Designing a minibinder against Immunity protein 8

The target was Immunity protein 8 of a polymorphic toxin system from the Bacteroidota/Chlorobiota group, or possibly one domain of it. Its site combined a patch of strands with a neighboring acidic loop. All structures were modeled, and the effects on binding are estimates that no experiment has tested.

Target sequence: MKKPELKYLISTELDEGELPENPDNCSVFIEANIGLEAEEGSDIFSFHVVTPSFLENDDKPRWGRGYLIIDYFSWELVEKSIQKLLRHCNGKNWDEISTQLSKELHWEFDNYKENEG

Starting binder, 92 residues: MSEETREALQAKLAIVDGVYADMKARVKDFVDNSTTASAAEKKEGRRLTDKAYLSRKYMYQALNNGDADGVMSLYPRFFKTAGKILALIAAN

Co-folded model of the target and the binder:
């Protein structure tokens, strides 16, 4: 069985170590660079880190995939949550692992029209 | 968004394109050729290049969606990332 590895996290909205202005009322878009353990290749997966207070103020309906709901933004909690997800996503190959990851995260190659893109 | 605003943002993104291409090339040289940089520093160079790539991508998405605020919120952060790339390379 092969294991996924978090290579690094990126936010285009935050500098390294920076917290959002209001960590208890925020939505932060995060990219996770994930590949196979001990191999160089990786794919980009994305998700929103949101607080319940942010969702309460945004009254638009939304589906739940790609959301990590936490009481307040913490880089430590975000990374811990991703690592917990990765521990449950072992598979024979990257195709199996990326399919499992896509159930919770948005995979960069996820195309609902199934086009080459 | 007005046509004037779109044109101004397009000009900013042309600058971003040039800077991104330059930063990508500098990081590739740094990763391939630095004899003083650690493995961790080379990995950081790759991460910062991906961050610059994503910032540029999302600025274009914002522009295509007519979201001027989206472009302007990312624009200064893109250059901050470019500055971090240059600082990383200069330290080695």
């Amino acid at each position: 069985m092969k294991k996924p590895e978090l290579k690094y996290l990126i936010s285009t909205e935050l500098d390294e170590g920076e917290l959002p202005e209001n960590p208890d009322n925020c939505s932060v878009f995060i990219e996770a660079n994930i590949g196979l353990e001990a191999e160089e290749g990786s794919d980009i997966f994305s998700f929103h880190v949101v607080t319940p207070s942010f969702l309460e103020n945004d009254d638009k309906p939304r589906w739940g995939r790609g959301y990590l709901i936490i009481d307040y933004f913490s880089w430590e909690l975000v990374e811990k949550s991703i690592q917990k997800l990765l521990r449950h996503c072992n598979g024979k190959n990257w195709d199996e692992i990326s399919t499992q990851l896509s159930k919770e995260l948005h995979w960069e190659f996820d195309n609902y029209k199934e086009n080459e893109g | 968004m007005s046509e004037e605003t779109r044109e101004a943002l397009q000009a900013k993104l042309a600058i971003v394109d040039g800077v991104y291409a330059d930063m990508k090339a500098r990081v590739k040289d740094f990763v391939d050729n630095s004899t003083t940089a650690s493995a961790a520093e080379k990995k950081e160079g790759r991460r910062l290049t991906d961050k610059a790539y994503l910032s540029r991508k999302y600025m274009y998405q914002a522009l295509n969606n007519g979201d001027a605020d989206g472009v302007m919120s990312l624009y200064p952060r893109f250059f901050k990332t470019a500055g971090k790339i240059l600082a990383l390379i200069a330290a080695n």

The target's strands presented K7, Y8, L9, I10, F29, E31, N33 and I44, while the loop contributed S11 through E16, and E18. The binder's second helix lay across the strands and reached the loop with R47 and K51. Its third helix faced the loop with L74, R77, K80 and K84. Every mutation below was made in the binder, on the best design so far.

The first variant combined R47→Q, D50→E, R77→M and K80→E, and its predicted effect was to reduce binding sharply. No reliable bound arrangement emerged. Binder R47 had formed a salt bridge with target E16, R77 with target D15 and E18, and K80 with target D15, while D50 had hydrogen-bonded to target Y8. Removing positive charges and adding a negative one beside an acidic loop probably explained the loss, although no mutation could be blamed individually.

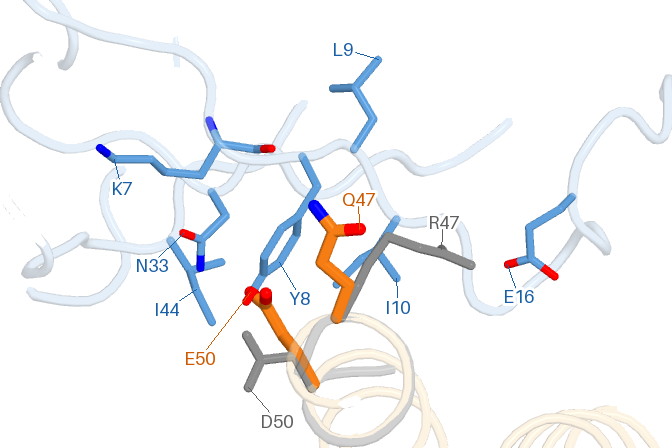
D50→E and R47→Q laid onto the earlier pose near target Y8, I10 and E16, with old side chains gray, new ones orange and target residues blue. Here and below, any dashes link polar atoms that lie close in one sampled model; a bond that most other predictions lack is treated as absent in the text.

Introducing K43→P gave a decline in predicted binding. The lysine had rested against target K7 and Y8 and hydrogen-bonded to the K7 backbone, whereas proline only grazed Y8. Proline also lacks the backbone NH that a helix uses, so it may have disturbed this end of the second helix.

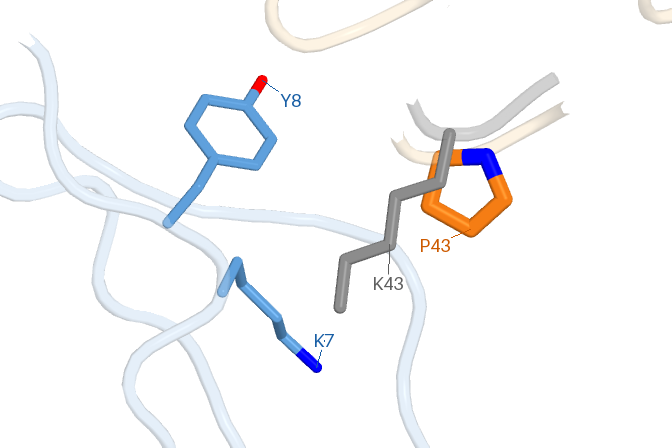
K43→P beside target K7 and Y8.

Together, K43→V, R47→F and K51→F were predicted to strongly disfavor binding. The model could not place this variant with confidence. Besides the contacts of binder K43 and R47, it put at stake those of K51, which had lain against target I10, hydrogen-bonded to the backbone of S11 and L14, and paired with E16. Phenylalanine can cover hydrophobic surface but offers neither those hydrogen bonds nor a charge, a likely reason for the result.

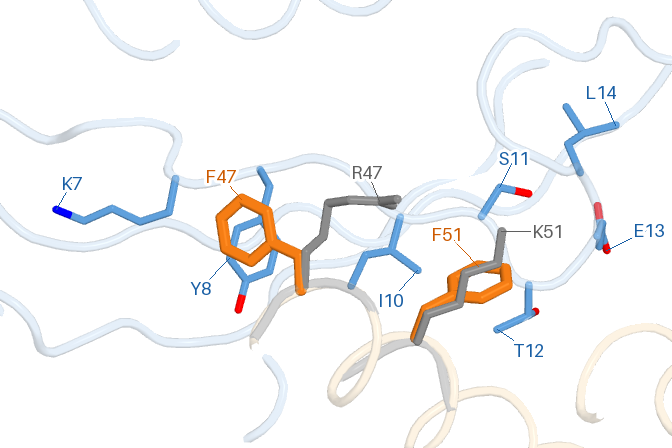
K51→F and R47→F laid onto the earlier pose near target Y8, I10, S11 and L14.

With D50→T, A52→L, S55→L and I89→F, the modeled interaction benefited. Binder T50 gave up the aspartate's hydrogen bond to target Y8 and settled against I10, and L55 made fuller contact with target T12 than serine had. Binder L52 and F89 had no lasting contact with the target. Elsewhere, binder R47 gained a hydrogen bond to the target L9 backbone, L48 and K51 closed against target E16, and L74 left target T12. Better nonpolar contact and less negative charge may both have helped. All four mutations were carried forward.

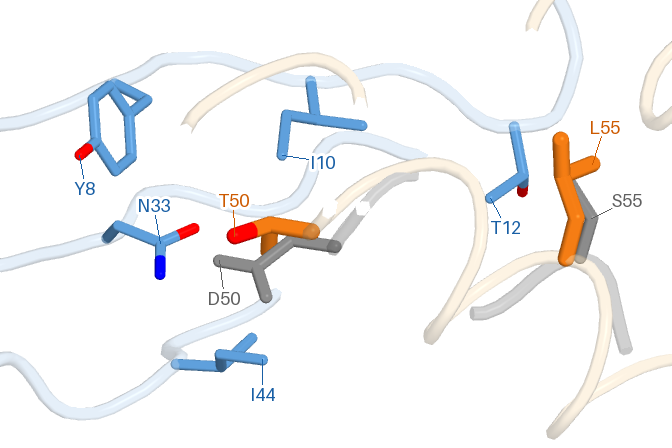
D50→T and S55→L near target Y8, I10 and T12.

The effect of Y58→H was to improve predicted binding, and it was kept. Histidine retained the tyrosine's contact with target T12 and hydrogen bond to E31, but no longer reached F29. Binder L54 also lost contact with target I44, and R77 lost a hydrogen bond to the target T12 backbone. These losses did not explain the gain, though a smaller polar ring may have fitted more comfortably beside target E31.

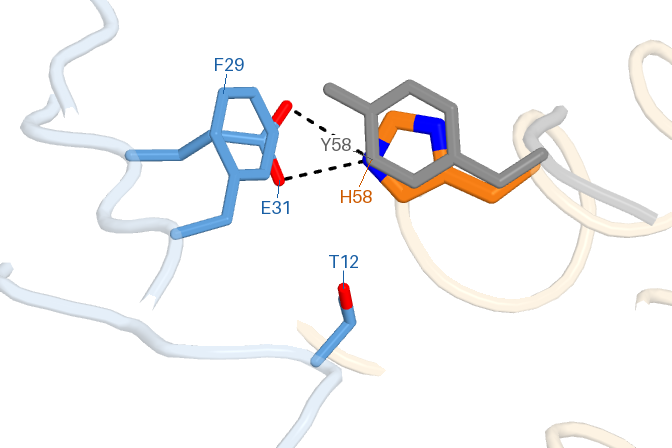
Y58→H among target T12, F29 and E31.

Introducing K51→E, L54→V and K80→R brought a steep decline in predicted binding. No dependable complex was obtained. The charge reversal at binder position 51 was the likeliest cause, since glutamate would repel target E16 and could not donate hydrogen bonds to the loop backbone. Valine also shortened the side chain that had spanned target I10 and E31, while arginine preserved the charge that had faced target D15.

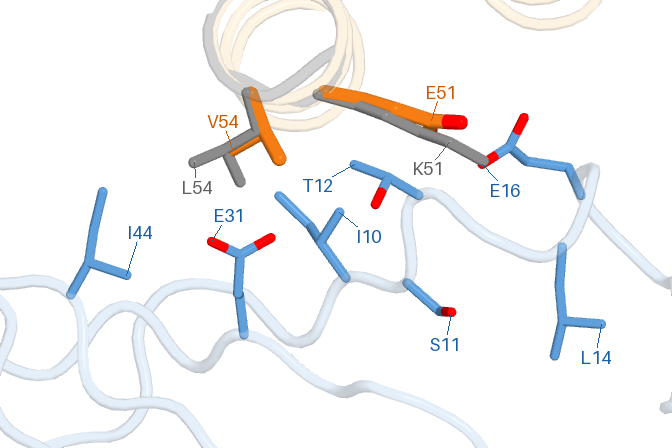
K51→E and L54→V laid onto the earlier pose near target I10, S11, L14, E16 and E31.

The set A25→I, K43→H, R47→K and D69→E had a roughly neutral influence on predicted binding and was not kept. By now binder K43 contacted only target Y8, and histidine added back a hydrogen bond to the K7 backbone. Binder K47 stayed against target Y8 and I10 but lost the salt bridge with E16, while K84 gained one, possibly compensating. Binder positions 25 and 69 stayed clear of the target.

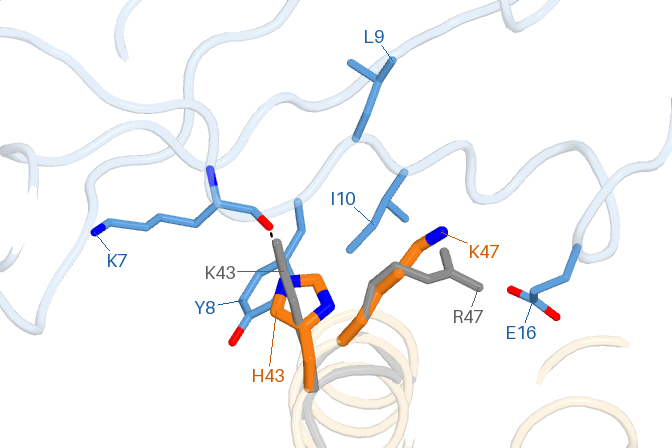
R47→K and K43→H near target K7, Y8, I10 and E16.

With K43→W, R46→F, K51→H and L54→Y, the modeled interaction suffered badly. The variant had no trustworthy placement on the target. Binder R46 had been hydrogen-bonding to target Y8, which phenylalanine cannot do, and histidine lacks the reach and dependable charge that K51 brought to the target loop. The new rings may also have crowded target Y8, I10 and E31.

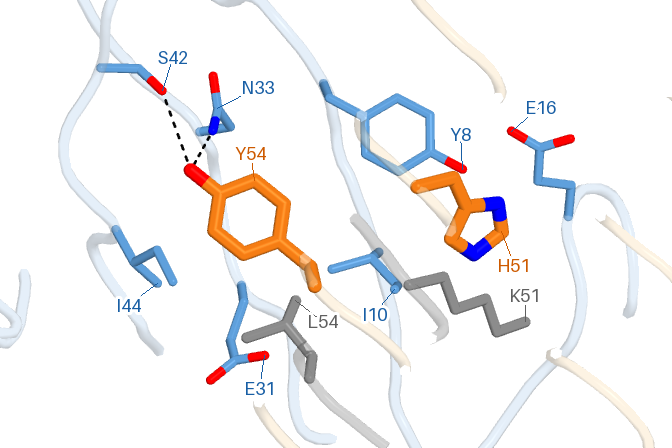
K51→H and L54→Y near target I10, E16 and E31.

The predicted effect of K43→R, R46→E, R47→N and K80→R was to reduce binding greatly. Binder R43 and E46 both lost hold of target Y8. N47 still touched Y8 but reached neither I10 nor E16, and binder K51 lost its hydrogen bond to the target S11 backbone. Binder R80 maintained the salt bridge with target D15, and L74 and R77 gained loop contacts. The damage therefore seemed to lie along the second helix.

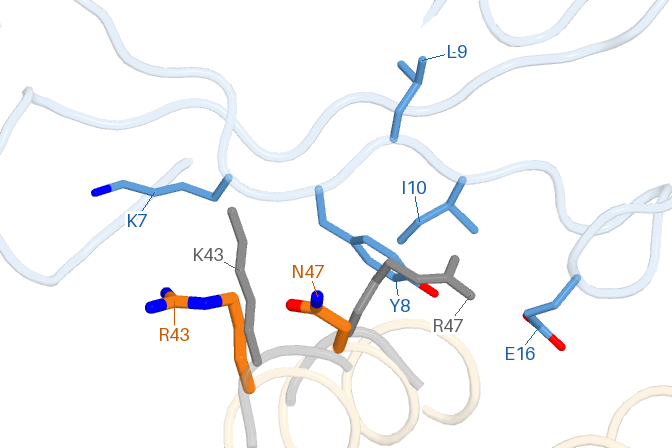
R47→N and K43→R near target K7, Y8, I10 and E16.

Introducing K43→I, R46→E, L74→F and K84→R gave no real shift in predicted binding, and these were not kept. Binder I43 left target Y8 and E46 only brushed it, but T50 picked up a hydrogen bond to it. Binder F74 sat more firmly against target T12, R84 paired with target E16, and Y53 and L54 met target I44. Meanwhile binder R77 lost its bonds to the target E13 backbone and E18. Gains and losses may have canceled. Because R46→E was tolerated here, R47→N became the stronger suspect in the preceding variant.

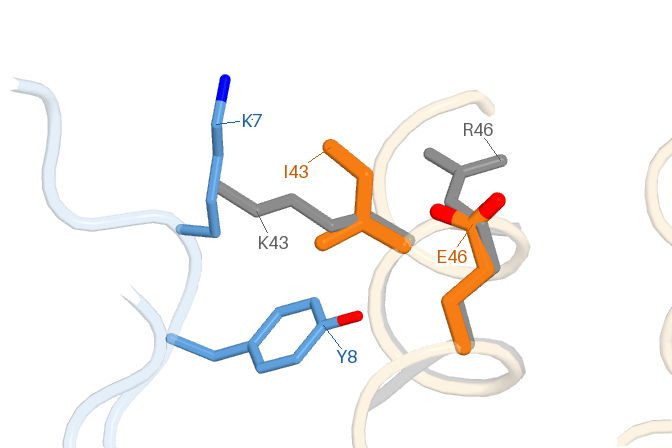
K43→I and R46→E beside target K7 and Y8.

Together, Y53→F, K80→R and G83→A were predicted to favor binding, and all were carried forward. Binder R80 kept the salt bridge with target D15 and also lay against that residue. F53 skimmed target I44 just as tyrosine had. Binder A83 made no steady contact, but alanine generally stabilizes a helix relative to glycine. Binder R77 regained its hydrogen bond to the target T12 backbone, while K84 moved off target E16. A firmer third helix and closer contact with D15 were both plausible explanations. This result also suggested that K80→R had not driven the earlier losses.

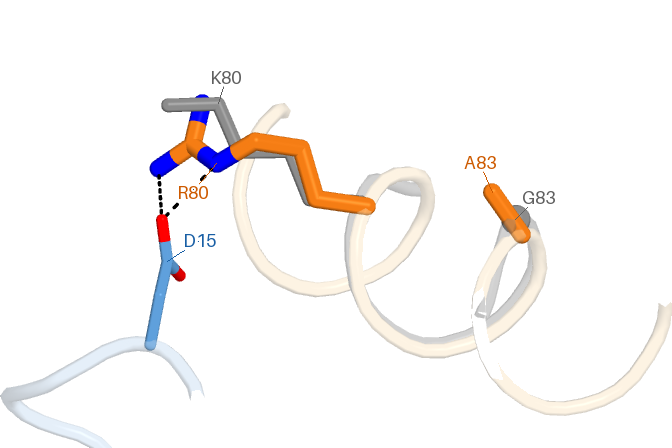
K80→R and G83→A near target D15.

With K12→L, K43→H and L55→A, the modeled interaction benefited, and this became the best design so far. Binder H43 again hydrogen-bonded to the target K7 backbone while touching Y8. A55 still contacted target T12, now joined by binder K51 and L74, so the smaller side chain may have allowed a closer fit. Binder T50 added contact with target Y8, R77 lost its links to target T12 and L14, and binder L12 stayed off the interface. Since K43→H had also appeared in a neutral variant, it could not take the credit alone.

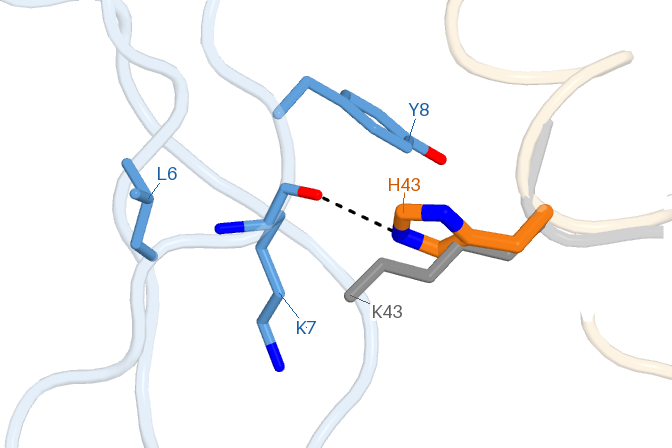
K43→H beside target L6, K7 and Y8.

The effect of L54→Q, L74→E and R77→Y was a large reduction in predicted binding. The model found no convincing way to seat the binder. Polar side chains replaced the leucines that had covered target I10 and T12, and tyrosine could not reproduce the salt bridges from binder R77 to target D15 and E18. The new glutamate probably made the acidic loop still less welcoming.

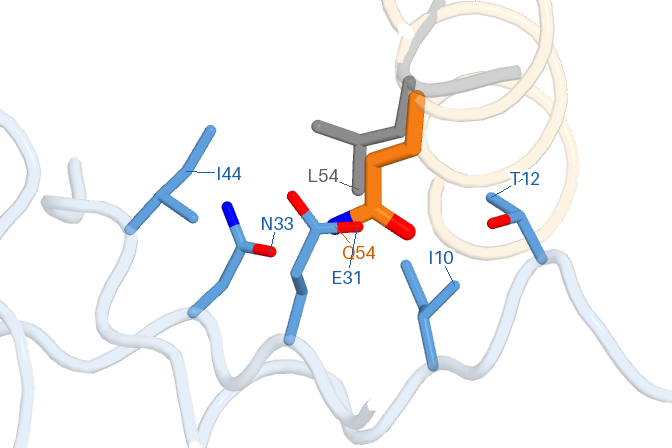
L54→Q laid onto the earlier pose near target I10, T12 and E31.

Introducing R47→Y, F53→I and R80→H produced a severe decline in predicted binding. The bound arrangement was again uncertain. The binder's arginines had paired with target E16 and D15, and neither tyrosine nor a mostly neutral histidine was likely to replace them. Binder F53 had only skimmed target I44, making it a less obvious cause.

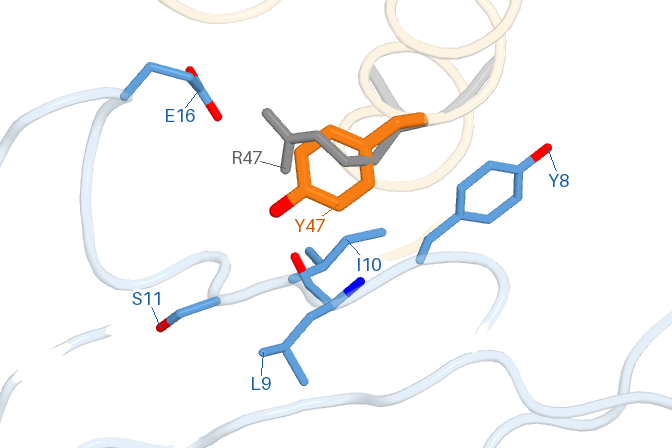
R47→Y laid onto the earlier pose near target Y8, I10 and E16.

The combination F53→Y, A55→G and H58→Y was predicted to disfavor binding and was dropped. Binder Y53 had no steady target contact, G55 scarcely reached target T12, and K51 lost its contact with T12. Binder Y58 recovered contact with target F29 and kept the hydrogen bond to E31, yet the outcome agreed with the earlier preference for histidine. Glycine may also have loosened the helix.

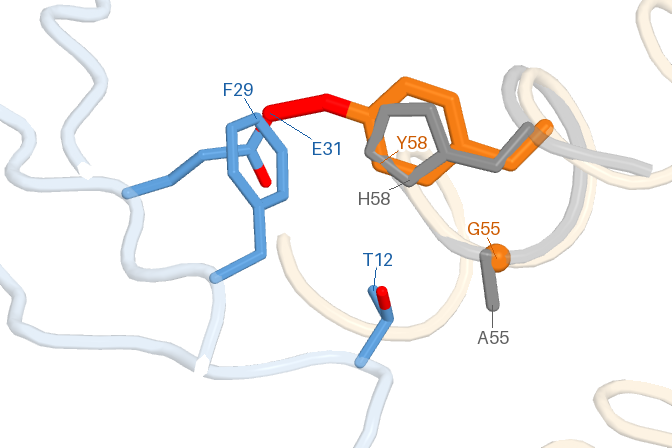
H58→Y and A55→G near target T12, F29 and E31.

With R80→F, the modeled interaction suffered, so arginine stayed. Phenylalanine still lay against target D15 but could not form the salt bridge. Binder K84 gained contact with target E16, while K51 lost contact with target T12. This isolated mutation suggested that position 80 needed charge as well as contact.

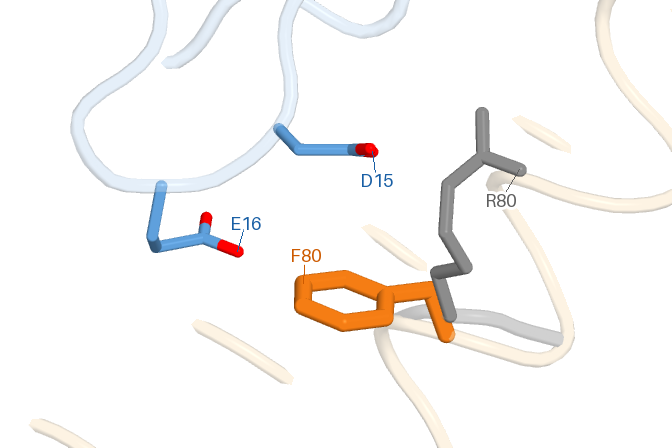
R80→F near target D15 and E16.

The best design overall was the one completed by K12→L, K43→H and L55→A. It also carried D50→T, A52→L, Y53→F, Y58→H, K80→R, G83→A and I89→F. Its interface was modeled with confidence, and its predicted binding was far better than that of the starting binder.

Final binder: MSEETREALQALLAIVDGVYADMKARVKDFVDNSTTASAAEKHEGRRLTTKLFLARKHMYQALNNGDADGVMSLYPRFFRTAAKILALFAAN

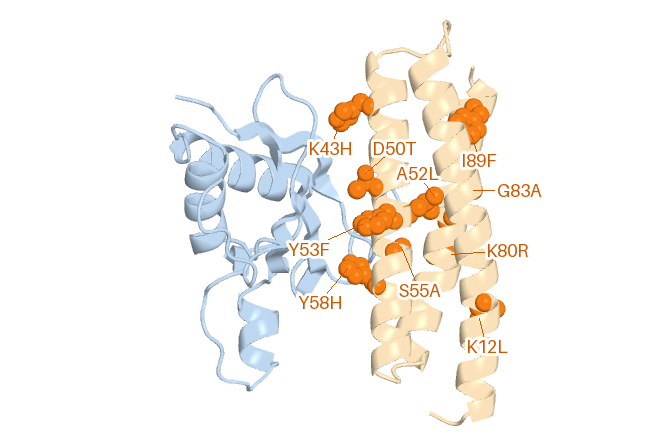
The final complex, with the target pale blue, the binder pale orange and side chains that differ from the start shown as orange spheres.

The predictions favored long, positively charged side chains facing the target's acidic loop: binder R47 and K51 toward E16, R77 toward D15 and E18, and R80 toward D15. K51 and R77 also bonded to the loop backbone, and the arginine at 47 covered target Y8 and I10, although lysine was tolerated there. Every variant that removed the positive charge at one of these positions fared worse, but only position 80 was tested alone.

Over the rest of the site, the predictions favored modest side chains: binder T50 and L54 against target I10, A55 and a hydrophobic residue at 74 against target T12, and H58 hydrogen-bonding to target E31. Binder H43 and R46 suited the edge at target K7 and Y8, but appeared more replaceable. The predictions argued against proline at binder position 43 and, less directly because other mutations came along, against glycine at 55, aromatic rings at 47, 51 or 54, and new acidic residues facing the loop.